# Editing a minibinder against a bacterial nuclear transport factor 2 family protein

Target, a bacterial nuclear transport factor 2 family protein: MMQSNKEIAVSFLKDVSSGNVFEAYEKYASIEFKHHNLYYKGDLISLRNGMYESQQNFPHKILEVKQIIAEGDTVMTHSHVKLKQDDLGFILAHIFKIKDGKIIELWDFGQVIIENSPNENGPF

Starting minibinder: SDEGMSEEELRRELRNAIRQLLMGGAYGIPIPKSLVDAAFKLLDNGDEETEDALEAALEEAAAKTDNPQLAKSIRRIYRLIKRLREARKKQ

Modelled complex:
């Protein structure tokens, strides 16, 4: 059986956050790939290189997917990211469009986890 | 924020500003590794020496960046370090 769209999204995130950035894009990204991270040009190579540089700066990054939903071609993940073991981390969400087992489009959103938040429910 | 925040409140605000900077880096903003390293040292064990090292790394990064979000984060952190030093003088 082929990987589900949920499995593809999670595997991509685990690979890029564990240092296998080029392999993740080779395995899971379509040649039609585009993205919406506003700090980079919108093509595959620009974001891949940005994620590789991020891995060099944060080689001990830990990513845990907390929630995942899928409908049709769309997958959304809600994750806790720590930049190292003792980090409070931040909240990271991704939206993937996946066709024929390949990611064709990606959005990302982040929110810092702050000390002394008035929200008693916490980040997760 | 200028209404006489305590040293403890300023330290929390400084750590939160540093976490925002680091999240920006992990999220895609190009941050020099020297600034990342200085930021983590302050988060691990903040003291005047780690504050001074962070300030130097911020100055270096400010001179190199044309990214307006990084520049804004640098200015915010710089201001918080200055305010923290002022709060210590008033103890």
């Amino acid at each position: 059986m082929m990987q589900s769209n949920k499995e593809i999204a999670v595997s991509f995130l685990k690979d890029v956050s564990s240092g296998n950035v080029f392999e993740a894009y080779e395995k899971y990204a379509s040649i039609e790939f585009k993205h919406h991270n506003l700090y980079y040009k919108g093509d595959l190579i620009s974001l891949r290189n940005g994620m590789y540089e991020s891995q060099q700066n944060f080689p001990h990054k830990i990513l845990e997917v907390k929630q995942i939903i899928a409908e049709g071609d769309t997958v959304m993940t809600h994750s806790h990211v720590k930049l190292k073991q003792d980090d409070l981390g931040f909240i990271l969400a991704h939206i993937f469009k996946i066709k024929d087992g390949k990611i064709i489009e990606l959005w990302d959103f982040g929110q810092v986890i702050i000390e002394n938040s008035p929200n008693e429910n916490g980040p997760f | 924020s200028d209404e006489g925040m305590s040293e403890e409140e300023l330290r929390r605000e400084l750590r939160n500003a540093i976490r925002q900077l680091l999240m920006g880096g992990a999220y895609g903003i190009p941050i020099p590794k020297s600034l990342v390293d200085a930021a983590f040292k302050l988060l691990d064990n903040g003291d005047e020496e780690t504050e001074d090292a962070l300030e130097a790394a911020l100055e270096e990064a400010a001179a190199k960046t044309d990214n307006p979000q990084l520049a804004k984060s640098i200015r915010r952190i710089y201001r918080l370090i200055k305010r923290l030093r002022e709060a210590r003088k008033k103890q």

All structures and binding outcomes here were computed, not measured in experiments.

## Design 1

Arg12→Ile edited a residue in the binder's first helix that lay against target Asn116. The edit was predicted to improve binding, and this became the working design. Ile12 touched both Asn116 and Glu115, suggesting that a compact nonpolar side chain fitted this target loop better.

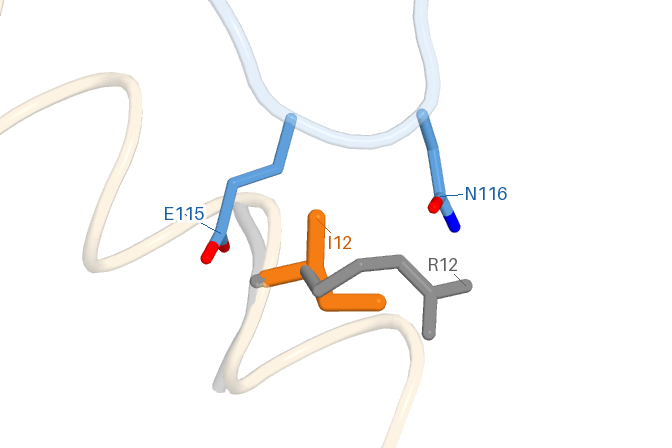
Arg12→Ile near target Glu115 and Asn116, with the old side chain gray, the new one orange and target residues blue. Dashes in these pictures mark polar contacts in a single prediction; the text counts only contacts that most of the models share.

## Design 2

Met23→Leu replaced a first-helix side chain resting on target Phe90, Gly110, Gln111 and Val112. The modelled interaction got weaker, and Met23 stayed. Leucine missed Gly110, while binder Ala26 lost target Phe58 and Phe90. Leucine's branching may have disturbed the neighboring packing.

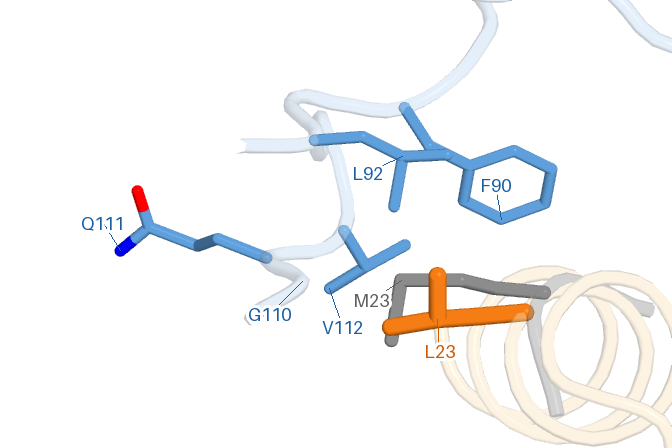
Met23→Leu with target Phe90, Leu92 and Gly110 to Val112.

## Design 3

Asn16→Leu, Leu22→Ile and Gly28→Ser were combined. Asn16 had touched target Ile114 and Glu115, hydrogen-bonding to the latter's backbone. Leu22 had met target Phe58, and the backbone of loop residue Gly28 had hydrogen-bonded to target Tyr40.

The calculation disfavored the combination, which was dropped. Ile22 shifted to target Leu83, and Ser28 added target Tyr39. Leu16, whose side chain cannot hydrogen-bond, only grazed the target, and binder Ile12 lost its contacts. Loosening at this end was a plausible cause.

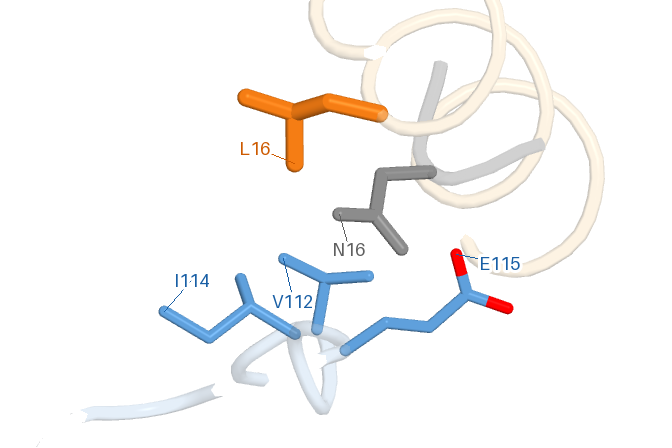
Asn16→Leu with target Val112, Ile114 and Glu115.

## Design 4

Gln20→Phe edited a first-helix contact with target Val112. The design scored level with the working design and was not kept. The ring found no partner beyond Val112.

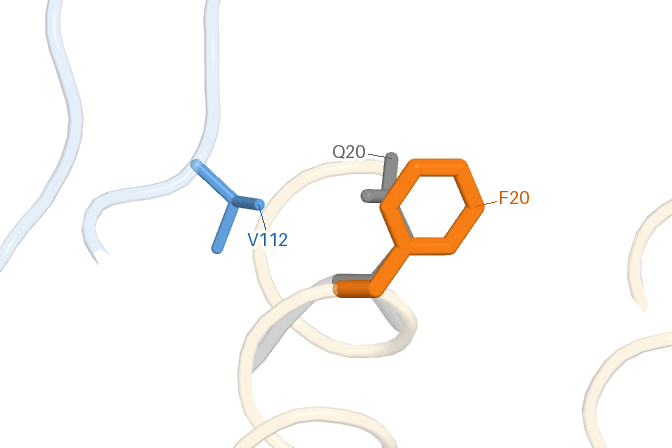
Gln20→Phe beside target Val112.

## Design 5

Met23→Val shortened the side chain spanning target Phe90 and Gly110 to Val112. Predicted binding was essentially unchanged, and Met23 remained. Valine reached only Phe90 and Val112, so leucine's earlier penalty probably reflected shape rather than lost reach.

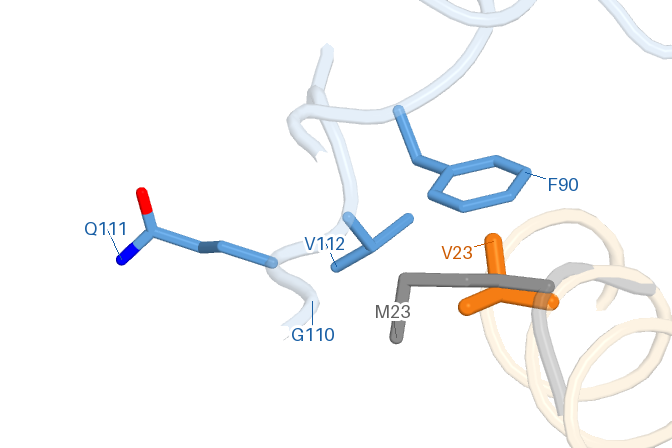
Met23→Val with target Phe90 and Gly110 to Val112.

## Design 6

Leu22→His, Gly28→Phe and Ile31→Leu altered residues that had, respectively, touched target Phe58, hydrogen-bonded to Tyr40 and brushed Asn57. This design was expected to be a weaker binder and was discarded. His22 added target Leu83, and the Leu31 backbone bonded to Asn57. Phe28 met target Tyr39 and Gly110 but lost the Tyr40 bond, while binder Tyr27 lost packing against target Phe109. The new ring may have crowded the loop.

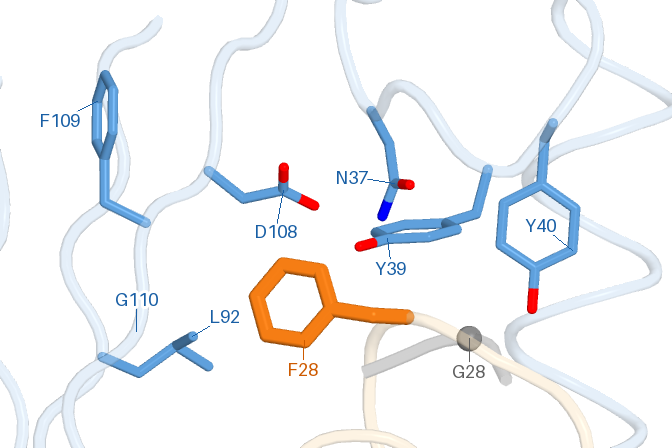
Gly28→Phe near target Tyr39, Tyr40 and Gly110.

## Design 7

Tyr27→Ala removed a ring at the end of the first helix. Tyr27 had packed against target Tyr39, Leu92, Asp108 and Phe109, hydrogen-bonding to the backbones of the last two. The calculation showed no clear preference, and Tyr27 stayed. Alanine kept only Tyr39 and a backbone hydrogen bond to target Asn37, implying that the ring offered little net benefit.

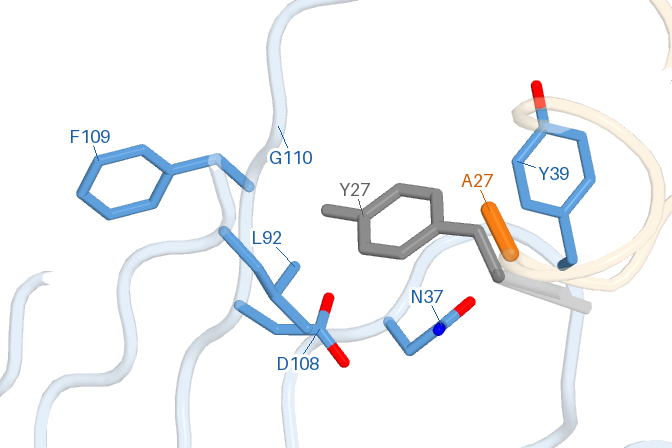
Tyr27→Ala near target Asn37, Tyr39, Leu92, Asp108 and Phe109.

## Design 8

Gln69→Leu changed a fourth-helix residue touching target Tyr39. The modelled interaction held steady, and the edit was not adopted. Leucine made the same contact, so polarity seemed unimportant here.

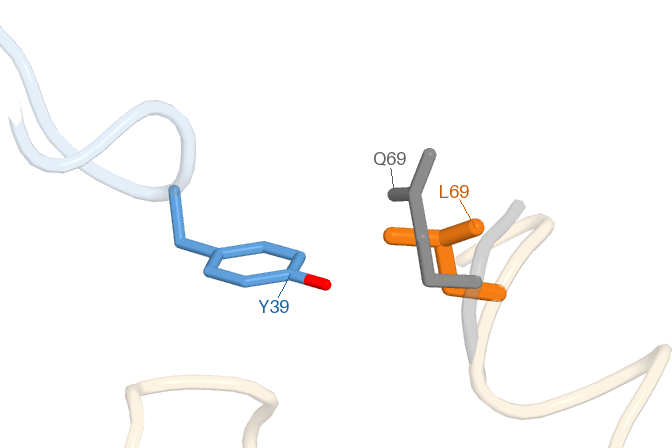
Gln69→Leu beside target Tyr39.

## Design 9

Arg11→Ala, Gln20→Phe, Gly24→Ser and Ile29→Met came together. Arg11 and Gly24 had no stable target partners, Gln20 touched target Val112, and Ile29, in the loop, touched target Tyr39.

The design scored above the working design and replaced it. Phe20 and Met29 kept the same partners, Ser24 brushed Tyr39, and Ala11 made no lasting contact. These small differences did not explain the gain, and Phe20 alone had been neutral.

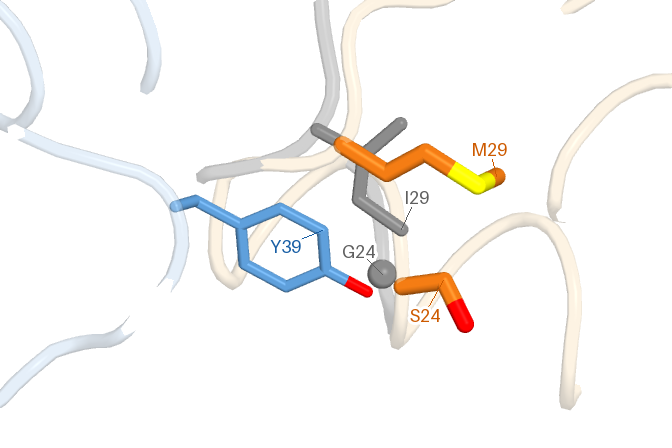
Ile29→Met and Gly24→Ser beside target Tyr39.

## Design 10

Glu9→Asp and Lys89→Ala, at positions without steady target contacts, accompanied Tyr27→Met. The tyrosine had lain against target Tyr39, Leu92, Asp108 and Phe109, hydrogen-bonding to the last two.

The modelled interaction got stronger, and all three edits entered the working design. Met27 kept the backbone bond to target Asn37, gave up the other hydrogen bonds and Tyr39, and packed along Leu92 and Asp108 to Gly110. A flexible nonpolar chain may have suited these strands better, although the two other edits could have contributed.

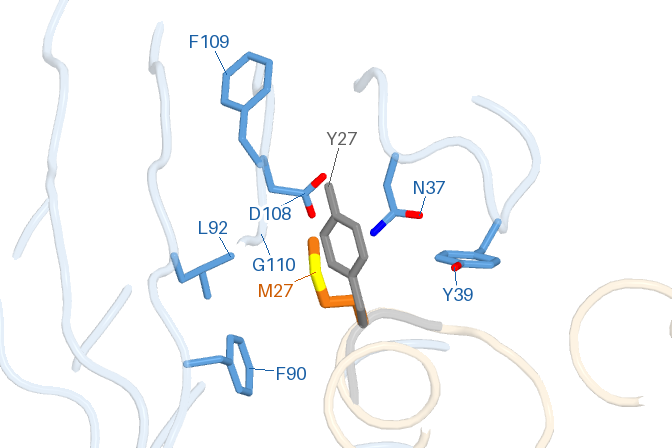
Tyr27→Met near target Leu92 and Asp108 to Gly110.

## Design 11

Arg15→His, Asn16→Leu and Gly28→Tyr were combined. Arg15 had formed a salt bridge with target Glu115, Asn16 had bonded to that residue's backbone, and Gly28 had grazed target Tyr39 and Tyr40.

The set was predicted to impair binding and was dropped. His15 hydrogen-bonded to Glu115, and Tyr28 met target Asn37 and Tyr39, while binder Met29 lost Tyr39. As in design 3, Leu16 made little contact and binder Ile12 disengaged, again suggesting a looser hold on the Glu115 loop.

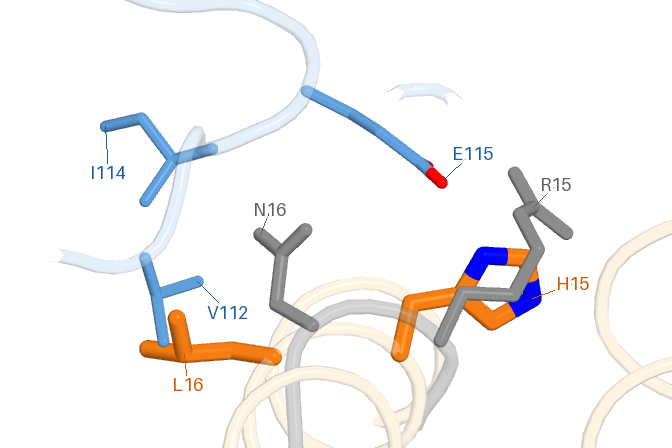
Asn16→Leu and Arg15→His near target Val112, Ile114 and Glu115.

## Design 12

This design carried Asn16→Asp, Phe20→Trp, Ala26→Pro and Phe40→Leu. Asn16 had met target Ile114 and Glu115, and Phe20 had met Val112. Ala26 had nestled against target Phe58, Leu83 and Phe90, its backbone bonded to Ser54. Phe40, in the second helix, had covered target Phe58, Leu83 and Lys84.

It scored far below the working design and was discarded. Trp20 kept Val112, and Asp16 kept its backbone bond but brought negative charge near Glu115. Pro26 retained only Phe90, and Leu40 only Phe58. Repulsion, thinner packing and proline's disruption of the helix were all possible causes.

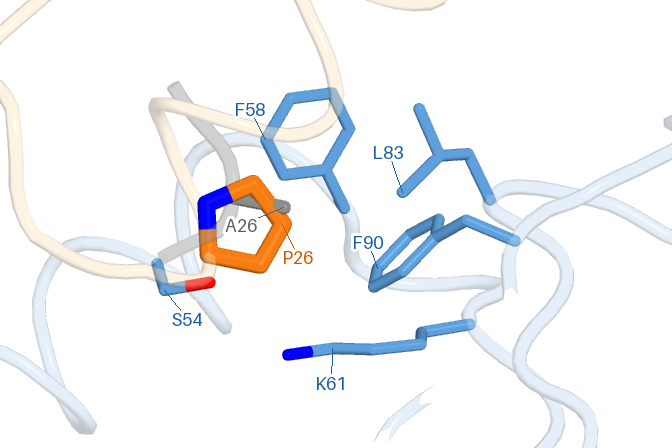
Ala26→Pro near target Ser54, Phe58, Leu83 and Phe90.

## Design 13

Ser24→Asn, Ala26→Arg and Asp44→Val replaced, respectively, a glancing contact with target Tyr39, the alanine against Phe58, Leu83 and Phe90, and a second-helix salt bridge to Lys84.

The calculation strongly disfavored the set, and none was kept. Asn24 still grazed Tyr39, and Val44 touched Lys84 without pairing its charge. Arg26 lost alanine's contacts and approached the like-charged target Lys61, while binder Phe40 lost Phe58. Arginine was probably too large and polar for this site, though its effect was not isolated.

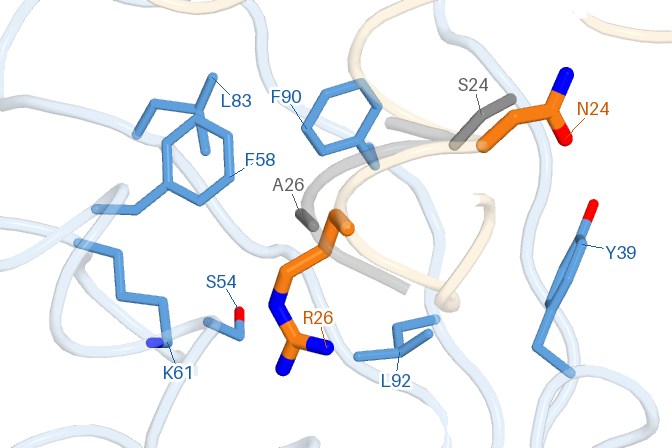
Ala26→Arg and Ser24→Asn near target Tyr39, Phe58, Lys61, Leu83 and Phe90.

## Design 14

Leu10→Ala and Ala87→Val, both without steady target contacts, joined Phe20→Val and Met23→Ala. Phe20 and Met23 had shared target Val112, with Met23 also reaching Phe90, Gly110 and Gln111.

Predicted binding stayed about the same, as did the working design. Val20 kept Val112, Ala23 kept only Phe90, and binder Met27 traded target Asp108 for Phe90. Bulk at positions 20 and 23 appeared dispensable.

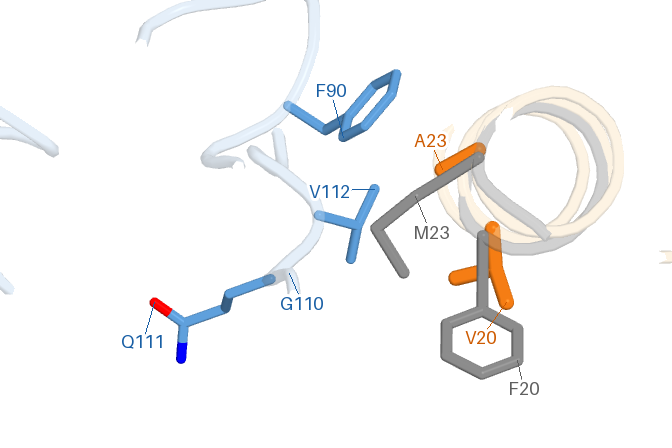
Met23→Ala and Phe20→Val with target Phe90 and Gly110 to Val112.

## Design 15

Met23→Leu was paired with the loop edits Gly28→Val and Met29→Trp. Met23 had spanned target Phe90 to Val112 across the strands, Gly28 had brushed target Tyr39 and Tyr40, and Met29 had rested on Tyr39.

A much weaker binder was expected, and the edits were dropped. Both new loop residues touched Tyr39, and Val28 bonded to Tyr40. However, Leu23 missed Gly110, and binder Asn16 and Met27 lost packing on target Glu115 and Phe109, respectively. Leu23 had been disfavored alone, and a bulkier loop may have added strain.

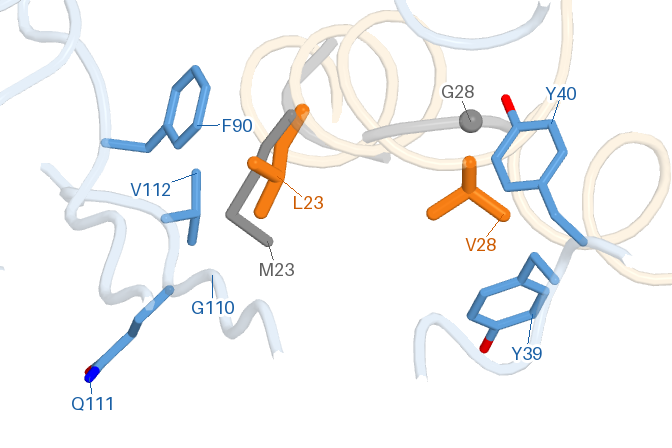
Met23→Leu and Gly28→Val near target Tyr39, Tyr40, Phe90 and Val112.

## Design 16

Arg15→Met, Gly25→Ala, Met27→Gln and Met29→Ile were combined. Arg15 had paired with target Glu115, and Gly25 had grazed Phe58. Met27 had lined target Leu92 and Asp108 to Gly110, and Met29 had touched Tyr39.

The modelled interaction got much weaker, and the set was rejected. Ala25 packed against Phe58 and Ile29 kept Tyr39, but Met15 lost the salt bridge and Gln27 left the strands for Tyr39. Either loss could have mattered, although Ala27 had shed similar contacts without penalty in an earlier background.

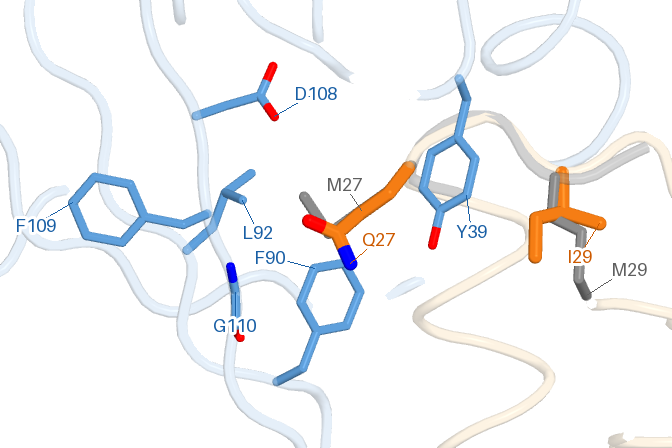
Met27→Gln and Met29→Ile near target Tyr39, Leu92 and Asp108 to Gly110.

## The best design and the target's preferences

Design 10 was the best overall, scoring far above the start with a confidently predicted interface. It accumulated Glu9→Asp, Arg11→Ala, Arg12→Ile, Gln20→Phe, Gly24→Ser, Tyr27→Met, Ile29→Met and Lys89→Ala.

Final sequence: SDEGMSEEDLAIELRNAIRFLLMSGAMGMPIPKSLVDAAFKLLDNGDEETEDALEAALEEAAAKTDNPQLAKSIRRIYRLIKRLREARAKQ

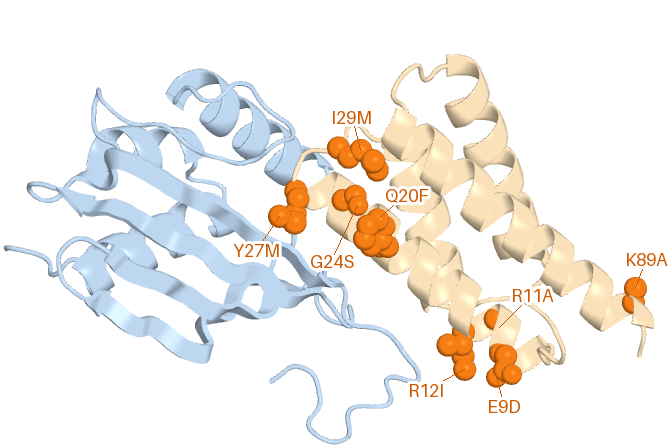
The final complex, with the target pale blue, the binder pale orange and side chains differing from the start as orange spheres.

Along the target's Ile114 to Asn116 loop, the predictions favored nonpolar binder Ile12, the only gain traced to a single edit, alongside hydrogen-bonding Asn16 and the salt bridges of Arg15 and Arg19 to Glu115. Around target Phe58, Leu83 and Phe90, they favored small Ala26 and aromatic Phe40, with acidic Asp44 facing target Lys84. Flexible, nonpolar Met27 appeared to suit the strands at target Leu92 and Asp108 to Gly110. Binder positions 20 and 69 tolerated both polar and nonpolar side chains, and position 23 accepted methionine, valine or alanine.

The predictions argued against leucine at binder position 23. Every design that replaced Arg15, Asn16, Ala26 or Gly28 was also disfavored, although those edits always came in groups. On that less certain evidence, the calculations favored keeping glycine in the loop and avoiding negative charge near target Glu115 or positive charge near target Lys61.